# Changes to a minibinder against a c-type cytochrome

The target was a c-type cytochrome from Pseudomonadota.

Target sequence: MRFALGAAVLIVVSGRLLASDADGQAALELGKDVFTSLAEPRCSVCHTLADAGAAGKVGPSLDEQQPTEDDVKLSIMEGGGVMPPYAGILTPEQIDAVAKYVSSVAGKTQ

Starting binder: SEELREYLEQFKRGEISAEEEAAQFADDPDALEIARGIAKIYKARGDLEGFVERMEKLIEILEAQ

Modelled complex:
Amino acid sequence: MRFALGAAVLIVVSGRLLASDADGQAALELGKDVFTSLAEPRCSVCHTLADAGAAGKVGPSLDEQQPTEDDVKLSIMEGGGVMPPYAGILTPEQIDAVAKYVSSVAGKTQ
Amino acid sequence: SEELREYLEQFKRGEISAEEEAAQFADDPDALEIARGIAKIYKARGDLEGFVERMEKLIEILEAQ
């Protein structure tokens, strides 16, 4: 029997891509949840970020600032001005997730 | 306002708690949430100077709006 086995190769490649996309989506979903709900005070109360439906005016607009992932992470950890430091309050996973989320969506229209 | 700053001075003198200082924002739900979150982080970390500075900045921002 000489059948084309290309389907097995395609299945493996597709499986890897799907798993990678799912991990990335889960991180972005966690980051959005931290931004809108899990942080205390919530990021959305202070910051404007259109993807999150956030219109806070106490802090800078993240859509205008368009910070890098590293900038967001440092700001969350250390705070500044009104923004309190969240290091040791939010978990490292939560801080990483919200930094990835904010940097990926800031200044982007739907 | 002068009233917001008087409550903060009462806190500095030990006359009210961080939670009582935060409660002064009760008529502004967003400001109340911000102040309560800052008070909760202050209780966890014990940074008095940081709490006072954040509350003064919050008052400044609200007055400028």

All structures and binding outcomes here were predicted by computation, not measured.

## Arg54→Ala

For Arg54→Ala, predicted binding was higher. In the binder's fourth helix, arginine had rested against target Val82 and Pro84, whereas alanine only grazed target Gly81 and Val82. Binder Tyr42 now reached target Pro84 and Pro85, and binder Leu58 reached target Val58. Removing the long, charged side chain may have let these nonpolar surfaces settle together. This variant became the baseline.

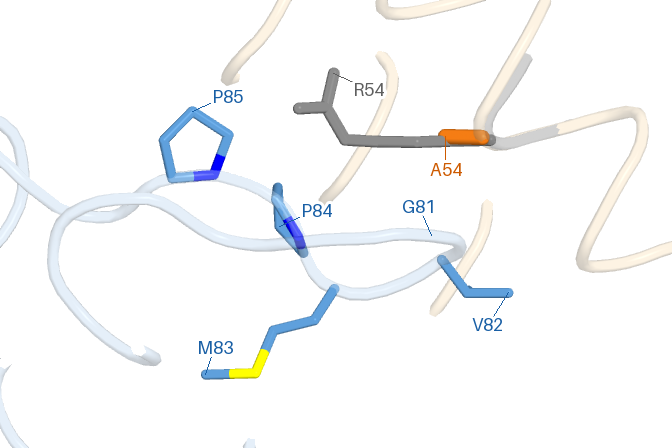
Arg54→Ala near target Val82 and Pro84, with the old side chain gray, the new one orange and target residues blue. Dashes in these pictures mark polar contacts in a single prediction; the description keeps to bonds found in a majority of the models.

## Ala54→Gly

Predicted affinity for Ala54→Gly went down. Both residues only brushed target Gly81 and Val82, so contacts did not explain the loss. Glycine's flexibility may have weakened the helix. Alanine stayed.

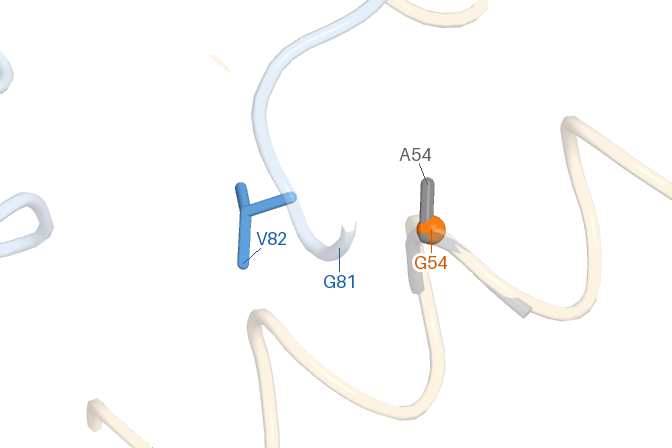
Ala54→Gly beside target Gly81 and Val82.

## Glu33→Gln + Lys57→Arg + Leu58→Ala

In modelled binding, this variant was a large step backward, with no reliable placement on the target. Glu33, in the third helix, had formed a salt bridge and a backbone hydrogen bond with target Arg42; neutral glutamine cannot make that bridge. Binder Lys57 had lain against target Gly81 and Val82, and Leu58 against target Val58 and Val82. No single change could be blamed, and none was kept.

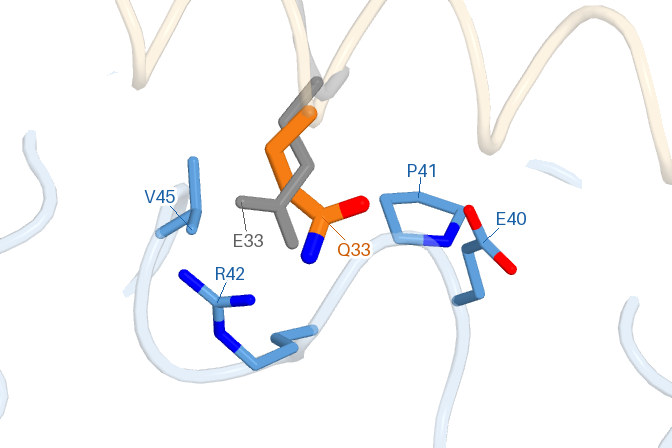
Glu33→Gln near target Pro41, Arg42 and Val45.

## Tyr42→Glu

Computed binding after Tyr42→Glu was worse than the baseline's. The third-helix tyrosine had covered target Pro84 and Pro85, while glutamate found no lasting contact. Proline rings pair well with aromatic faces, which a carboxylate probably could not replace. Tyrosine stayed.

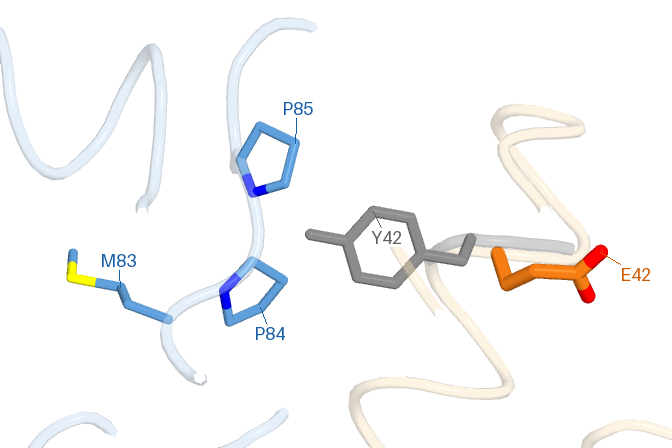
Tyr42→Glu beside target Pro84 and Pro85.

## Glu33→Leu + Lys40→Tyr + Tyr42→Arg

This combination probably meant a large loss in predicted affinity, and its docking was uncertain. It removed the charges that paired binder Glu33 with target Arg42 and binder Lys40 with target Glu40, along with the aromatic ring on the target's prolines. Any of these could have mattered. The baseline stood.

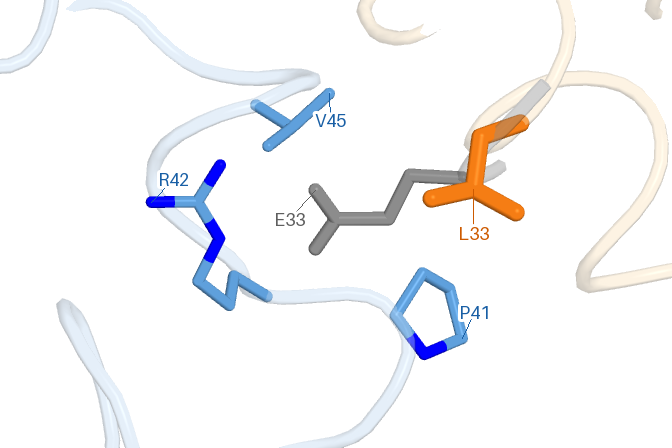
Glu33→Leu near target Arg42, with the variant overlaid on the earlier design's pose.

## Ile41→Leu + Tyr42→Leu + Leu58→Glu

For this variant, predicted binding was far lower, and no trustworthy complex emerged. Binder Ile41, in the third helix, had nestled against target Pro84, Pro85, Tyr86 and Ile89, with Tyr42 sharing the prolines. The leucines kept that region nonpolar but reshaped it, while Glu58 put a charge where leucine had met target valines. These effects could not be separated, and the variant was dropped.

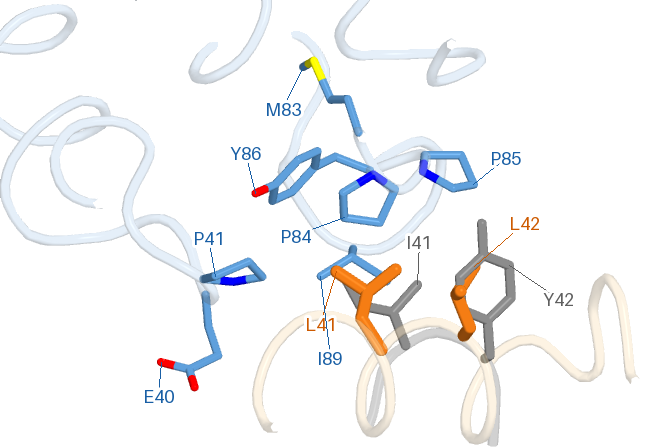
Ile41→Leu + Tyr42→Leu near target Pro84, Pro85, Tyr86 and Ile89.

## Tyr42→Phe + Lys57→Leu + Leu58→Gln

Modelled affinity for this variant fell sharply, and its position on the target was unresolved. Phenylalanine preserved the ring that had covered the target's prolines, so suspicion fell more on the fourth-helix changes, which altered the residues facing target Gly81, Val82 and Val58. That remained an inference. Nothing was carried forward.

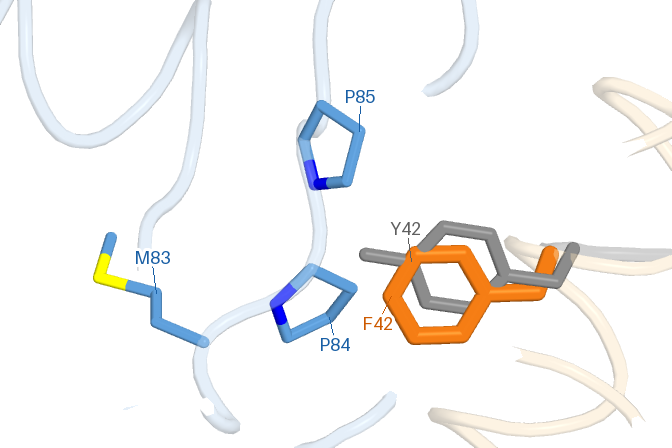
Tyr42→Phe beside target Pro84 and Pro85.

## Arg45→Met

In predicted binding, Arg45→Met was a step backward. Both side chains leaned on target Pro85 from the third helix, so the contacts offered no clear cause. A polar group may suit this spot near the target's backbone. Arginine was retained.

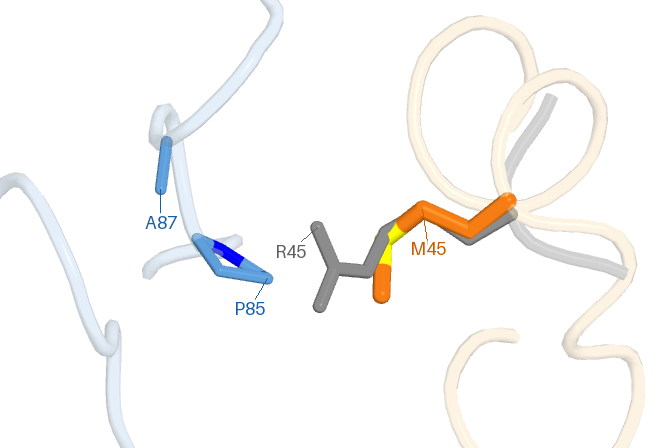
Arg45→Met near target Pro85 and Ala87.

## Asp30→Glu + Glu33→Asp

Expected binding after this swap was worse than the baseline's. Binder Asp30, in the third helix, had sat against target Val45, which the longer glutamate hardly reached. Binder Asp33 kept the salt bridge to target Arg42 but lost the packing and backbone hydrogen bond. Both charges survived, suggesting that length mattered at one or both positions. The swap was discarded.

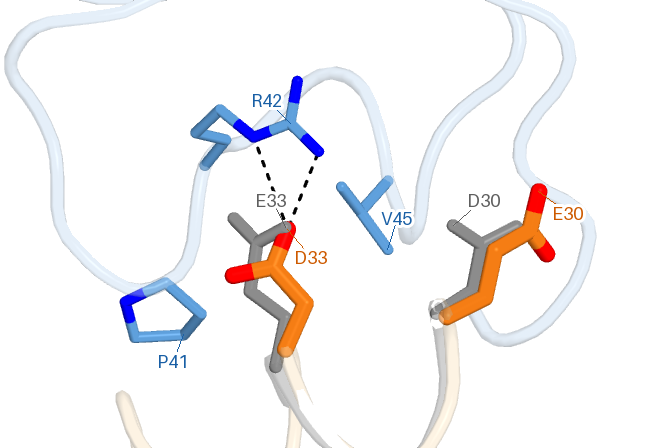
Asp30→Glu + Glu33→Asp near target Arg42 and Val45.

## Gly37→Val

Gly37→Val probably brought a large loss in predicted affinity, and left no dependable binding pose. This third-helix glycine had just skimmed target Glu40 and Pro41. Its lack of a side chain likely let the helix approach closely, leaving no room for branched valine. Glycine stayed.

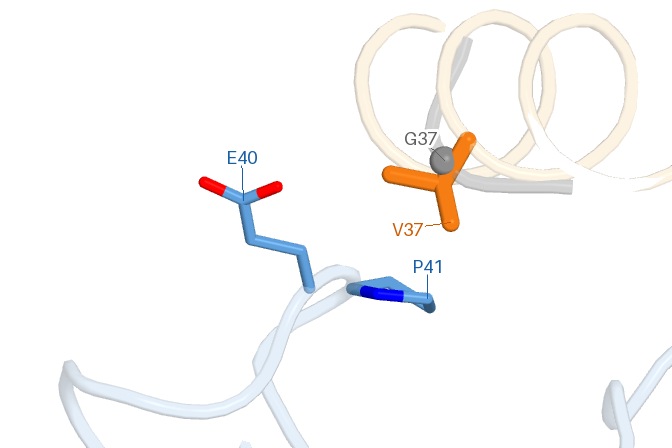
Gly37→Val facing target Glu40 and Pro41.

## Glu21→Leu + Ala26→Ser

For this pair, predicted binding was higher. Neither binder position 21, in the second helix, nor 26, in a loop, held a contact with the target before or after, and binder Leu58 even lost touch with target Val58. Contacts did not explain the gain, though an effect on the binder's fold was possible. Both changes entered the baseline.

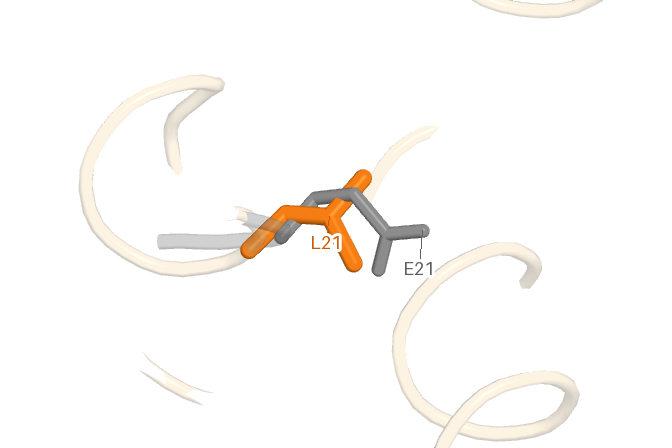
Glu21→Leu, with no target residue near enough to be drawn.

## Asp30→Met

Computed affinity for Asp30→Met dropped steeply. Methionine still met target Val45, but binder Glu33 lost its packing and backbone hydrogen bond with target Arg42, and binder Lys57 left target Val82. The longer side chain may have shifted the whole binder. Aspartate stayed.

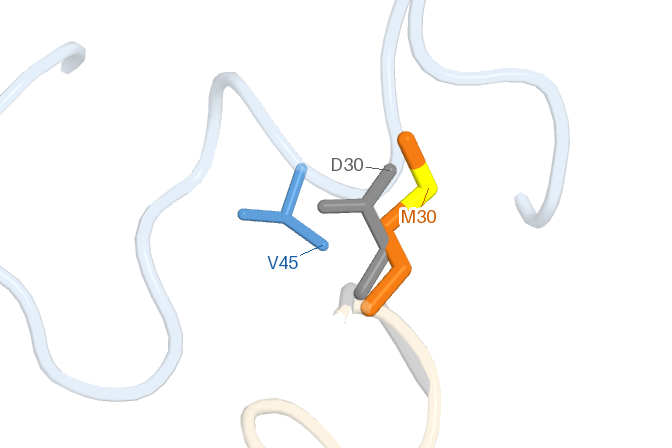
Asp30→Met beside target Val45.

## Ile41→Val + Ala44→Arg + Gln65→Gly

In modelled binding, this variant fell far behind the baseline. The smaller Val41 kept target Pro84 but gave up Pro85, Tyr86 and Ile89. Binder Arg44 pressed on target Ile89, which alanine had only grazed, and the terminal Gly65 lost glutamine's hydrogen bond to the backbone of target Lys57. Binder Ile38 also left target Pro84, and Glu33 lost its backbone hydrogen bond. Thinner nonpolar packing was one plausible cause. The variant was set aside.

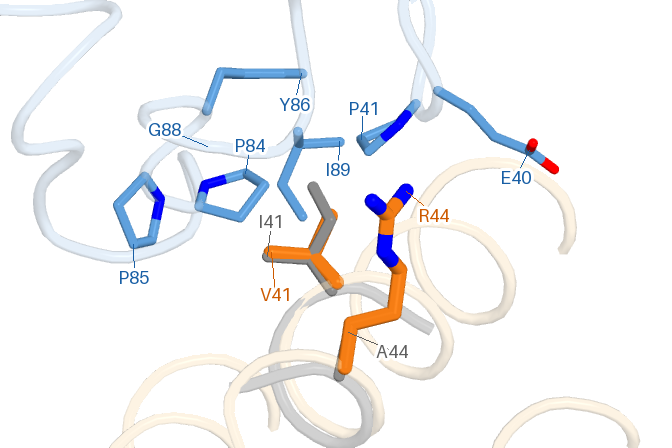
Ile41→Val + Ala44→Arg near target Pro84, Pro85, Tyr86 and Ile89.

## Glu33→Lys + Gly37→Asn + Ile61→Val

Predicted binding after these changes was much worse than the baseline's, with no convincing docked arrangement. Binder Lys33 reversed the charge facing target Arg42, and Asn37 added bulk near target Glu40 and Pro41. Val61 shortened a fourth-helix side chain that had touched target Val58 and Val82. Each was a possible liability, and none was adopted.

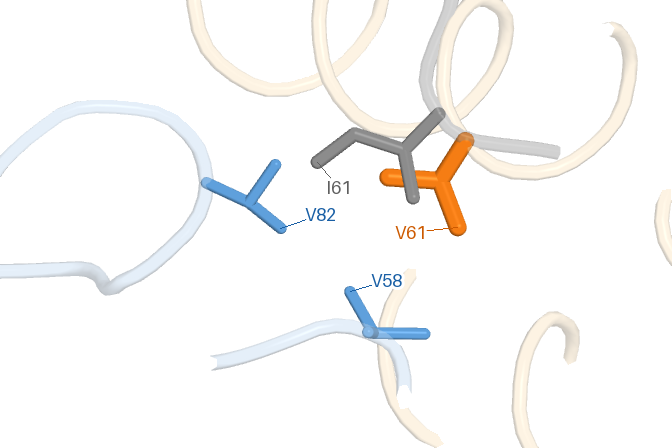
Ile61→Val near target Val58 and Val82, with the variant overlaid on the earlier design's pose.

## Leu58→Ile

Leu58→Ile probably caused a large loss in modelled affinity. Isoleucine touched target Val82 as leucine had, but binder Ile61 came away from target Val58. Branching closer to the backbone may have disturbed how the fourth helix sat, despite the unchanged size. Leucine stayed.

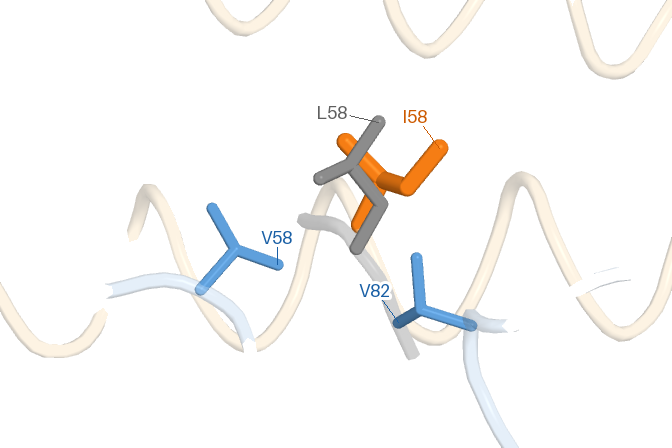
Leu58→Ile near target Val58 and Val82.

## Leu58→Ser

For Leu58→Ser, predicted binding was far lower, and the binder could not be placed with confidence. Small, polar serine was presumably a poor substitute for leucine against target Val82. Together with the isoleucine result, this suggested a need for both nonpolar bulk and the right shape. The baseline held.

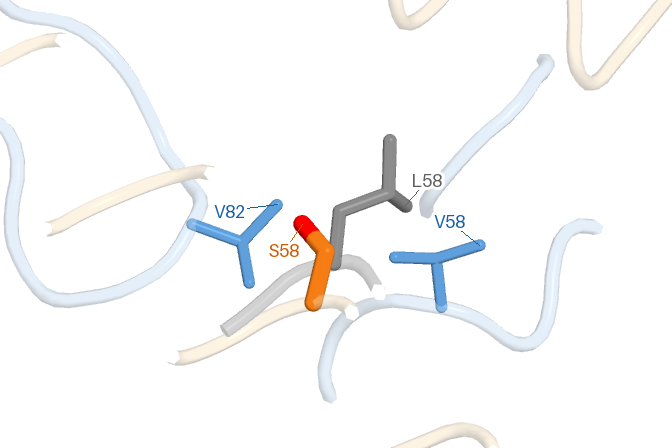
Leu58→Ser near target Val58 and Val82.

## Ser26→Ala + Asp27→Gly + Arg45→His

Predicted affinity for this variant went up. Binder loop positions 26 and 27 made no steady contact before or after. In this baseline, Arg45 had touched target Pro85 and hydrogen-bonded to the backbone of target Ala87; histidine kept the packing and bonded to Pro85's own backbone instead. Binder Glu33 also gained target Pro41. A compact polar ring may have suited this site, but the loop changes could also have contributed. All were kept.

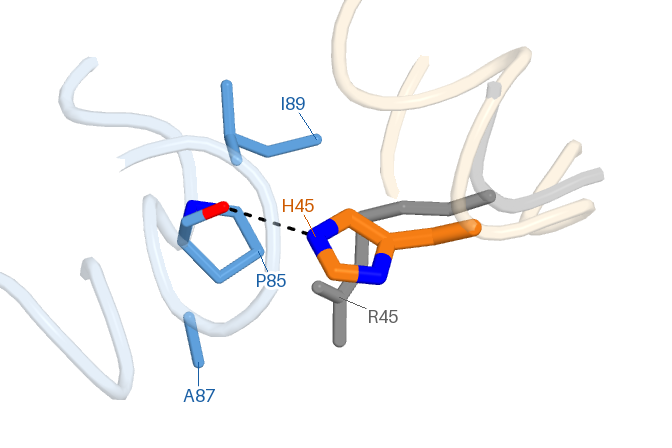
Arg45→His near target Pro85, Ala87 and Ile89.

## The resulting design

The best design carried Glu21→Leu + Asp27→Gly + Arg45→His + Arg54→Ala, with position 26 back to alanine. It was predicted to bind far better than the starting binder, through a confidently modelled interface.

Final binder: SEELREYLEQFKRGEISAEELAAQFAGDPDALEIARGIAKIYKAHGDLEGFVEAMEKLIEILEAQ

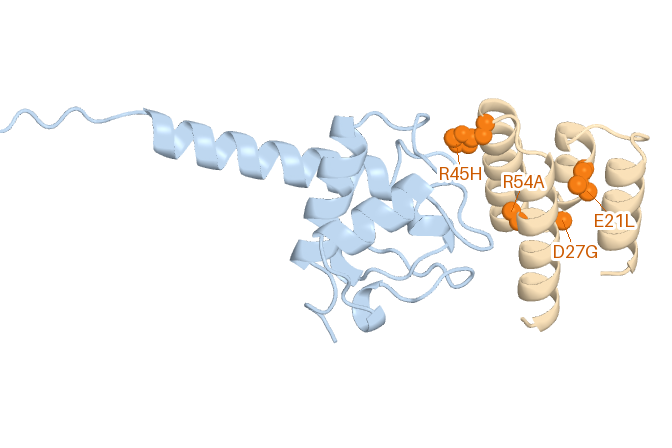
The final complex, with the target pale blue, the binder pale orange and side chains that differ from the start as orange spheres.

## What this target wants from a binder

The predictions favored nonpolar cover for the target's loop from Val82 to Ile89. Binder Ile38, Ile41 and aromatic Tyr42 covered Pro84 and its neighbors, while Lys57 and Leu58 met Val82. Binder Ile61 and Ile34 lay on target Val58, with Ile34 also touching target Val45 and Cys46.

Polar contacts completed the modelled interface: binder Glu33 paired with target Arg42, Lys40 with target Glu40, and His45 with the backbone of target Pro85. Small residues were preferred at binder positions 30 (aspartate), 37 (glycine) and 54 (alanine, rather than glycine).

The single changes argued against bulk at binder positions 37 and 54, methionine at 30 or 45, glutamate at 42, and isoleucine or serine at 58. Every variant altering binder Glu33, Ile41 or Lys57 also fared worse, but always alongside other changes, so the case for preserving each was less direct.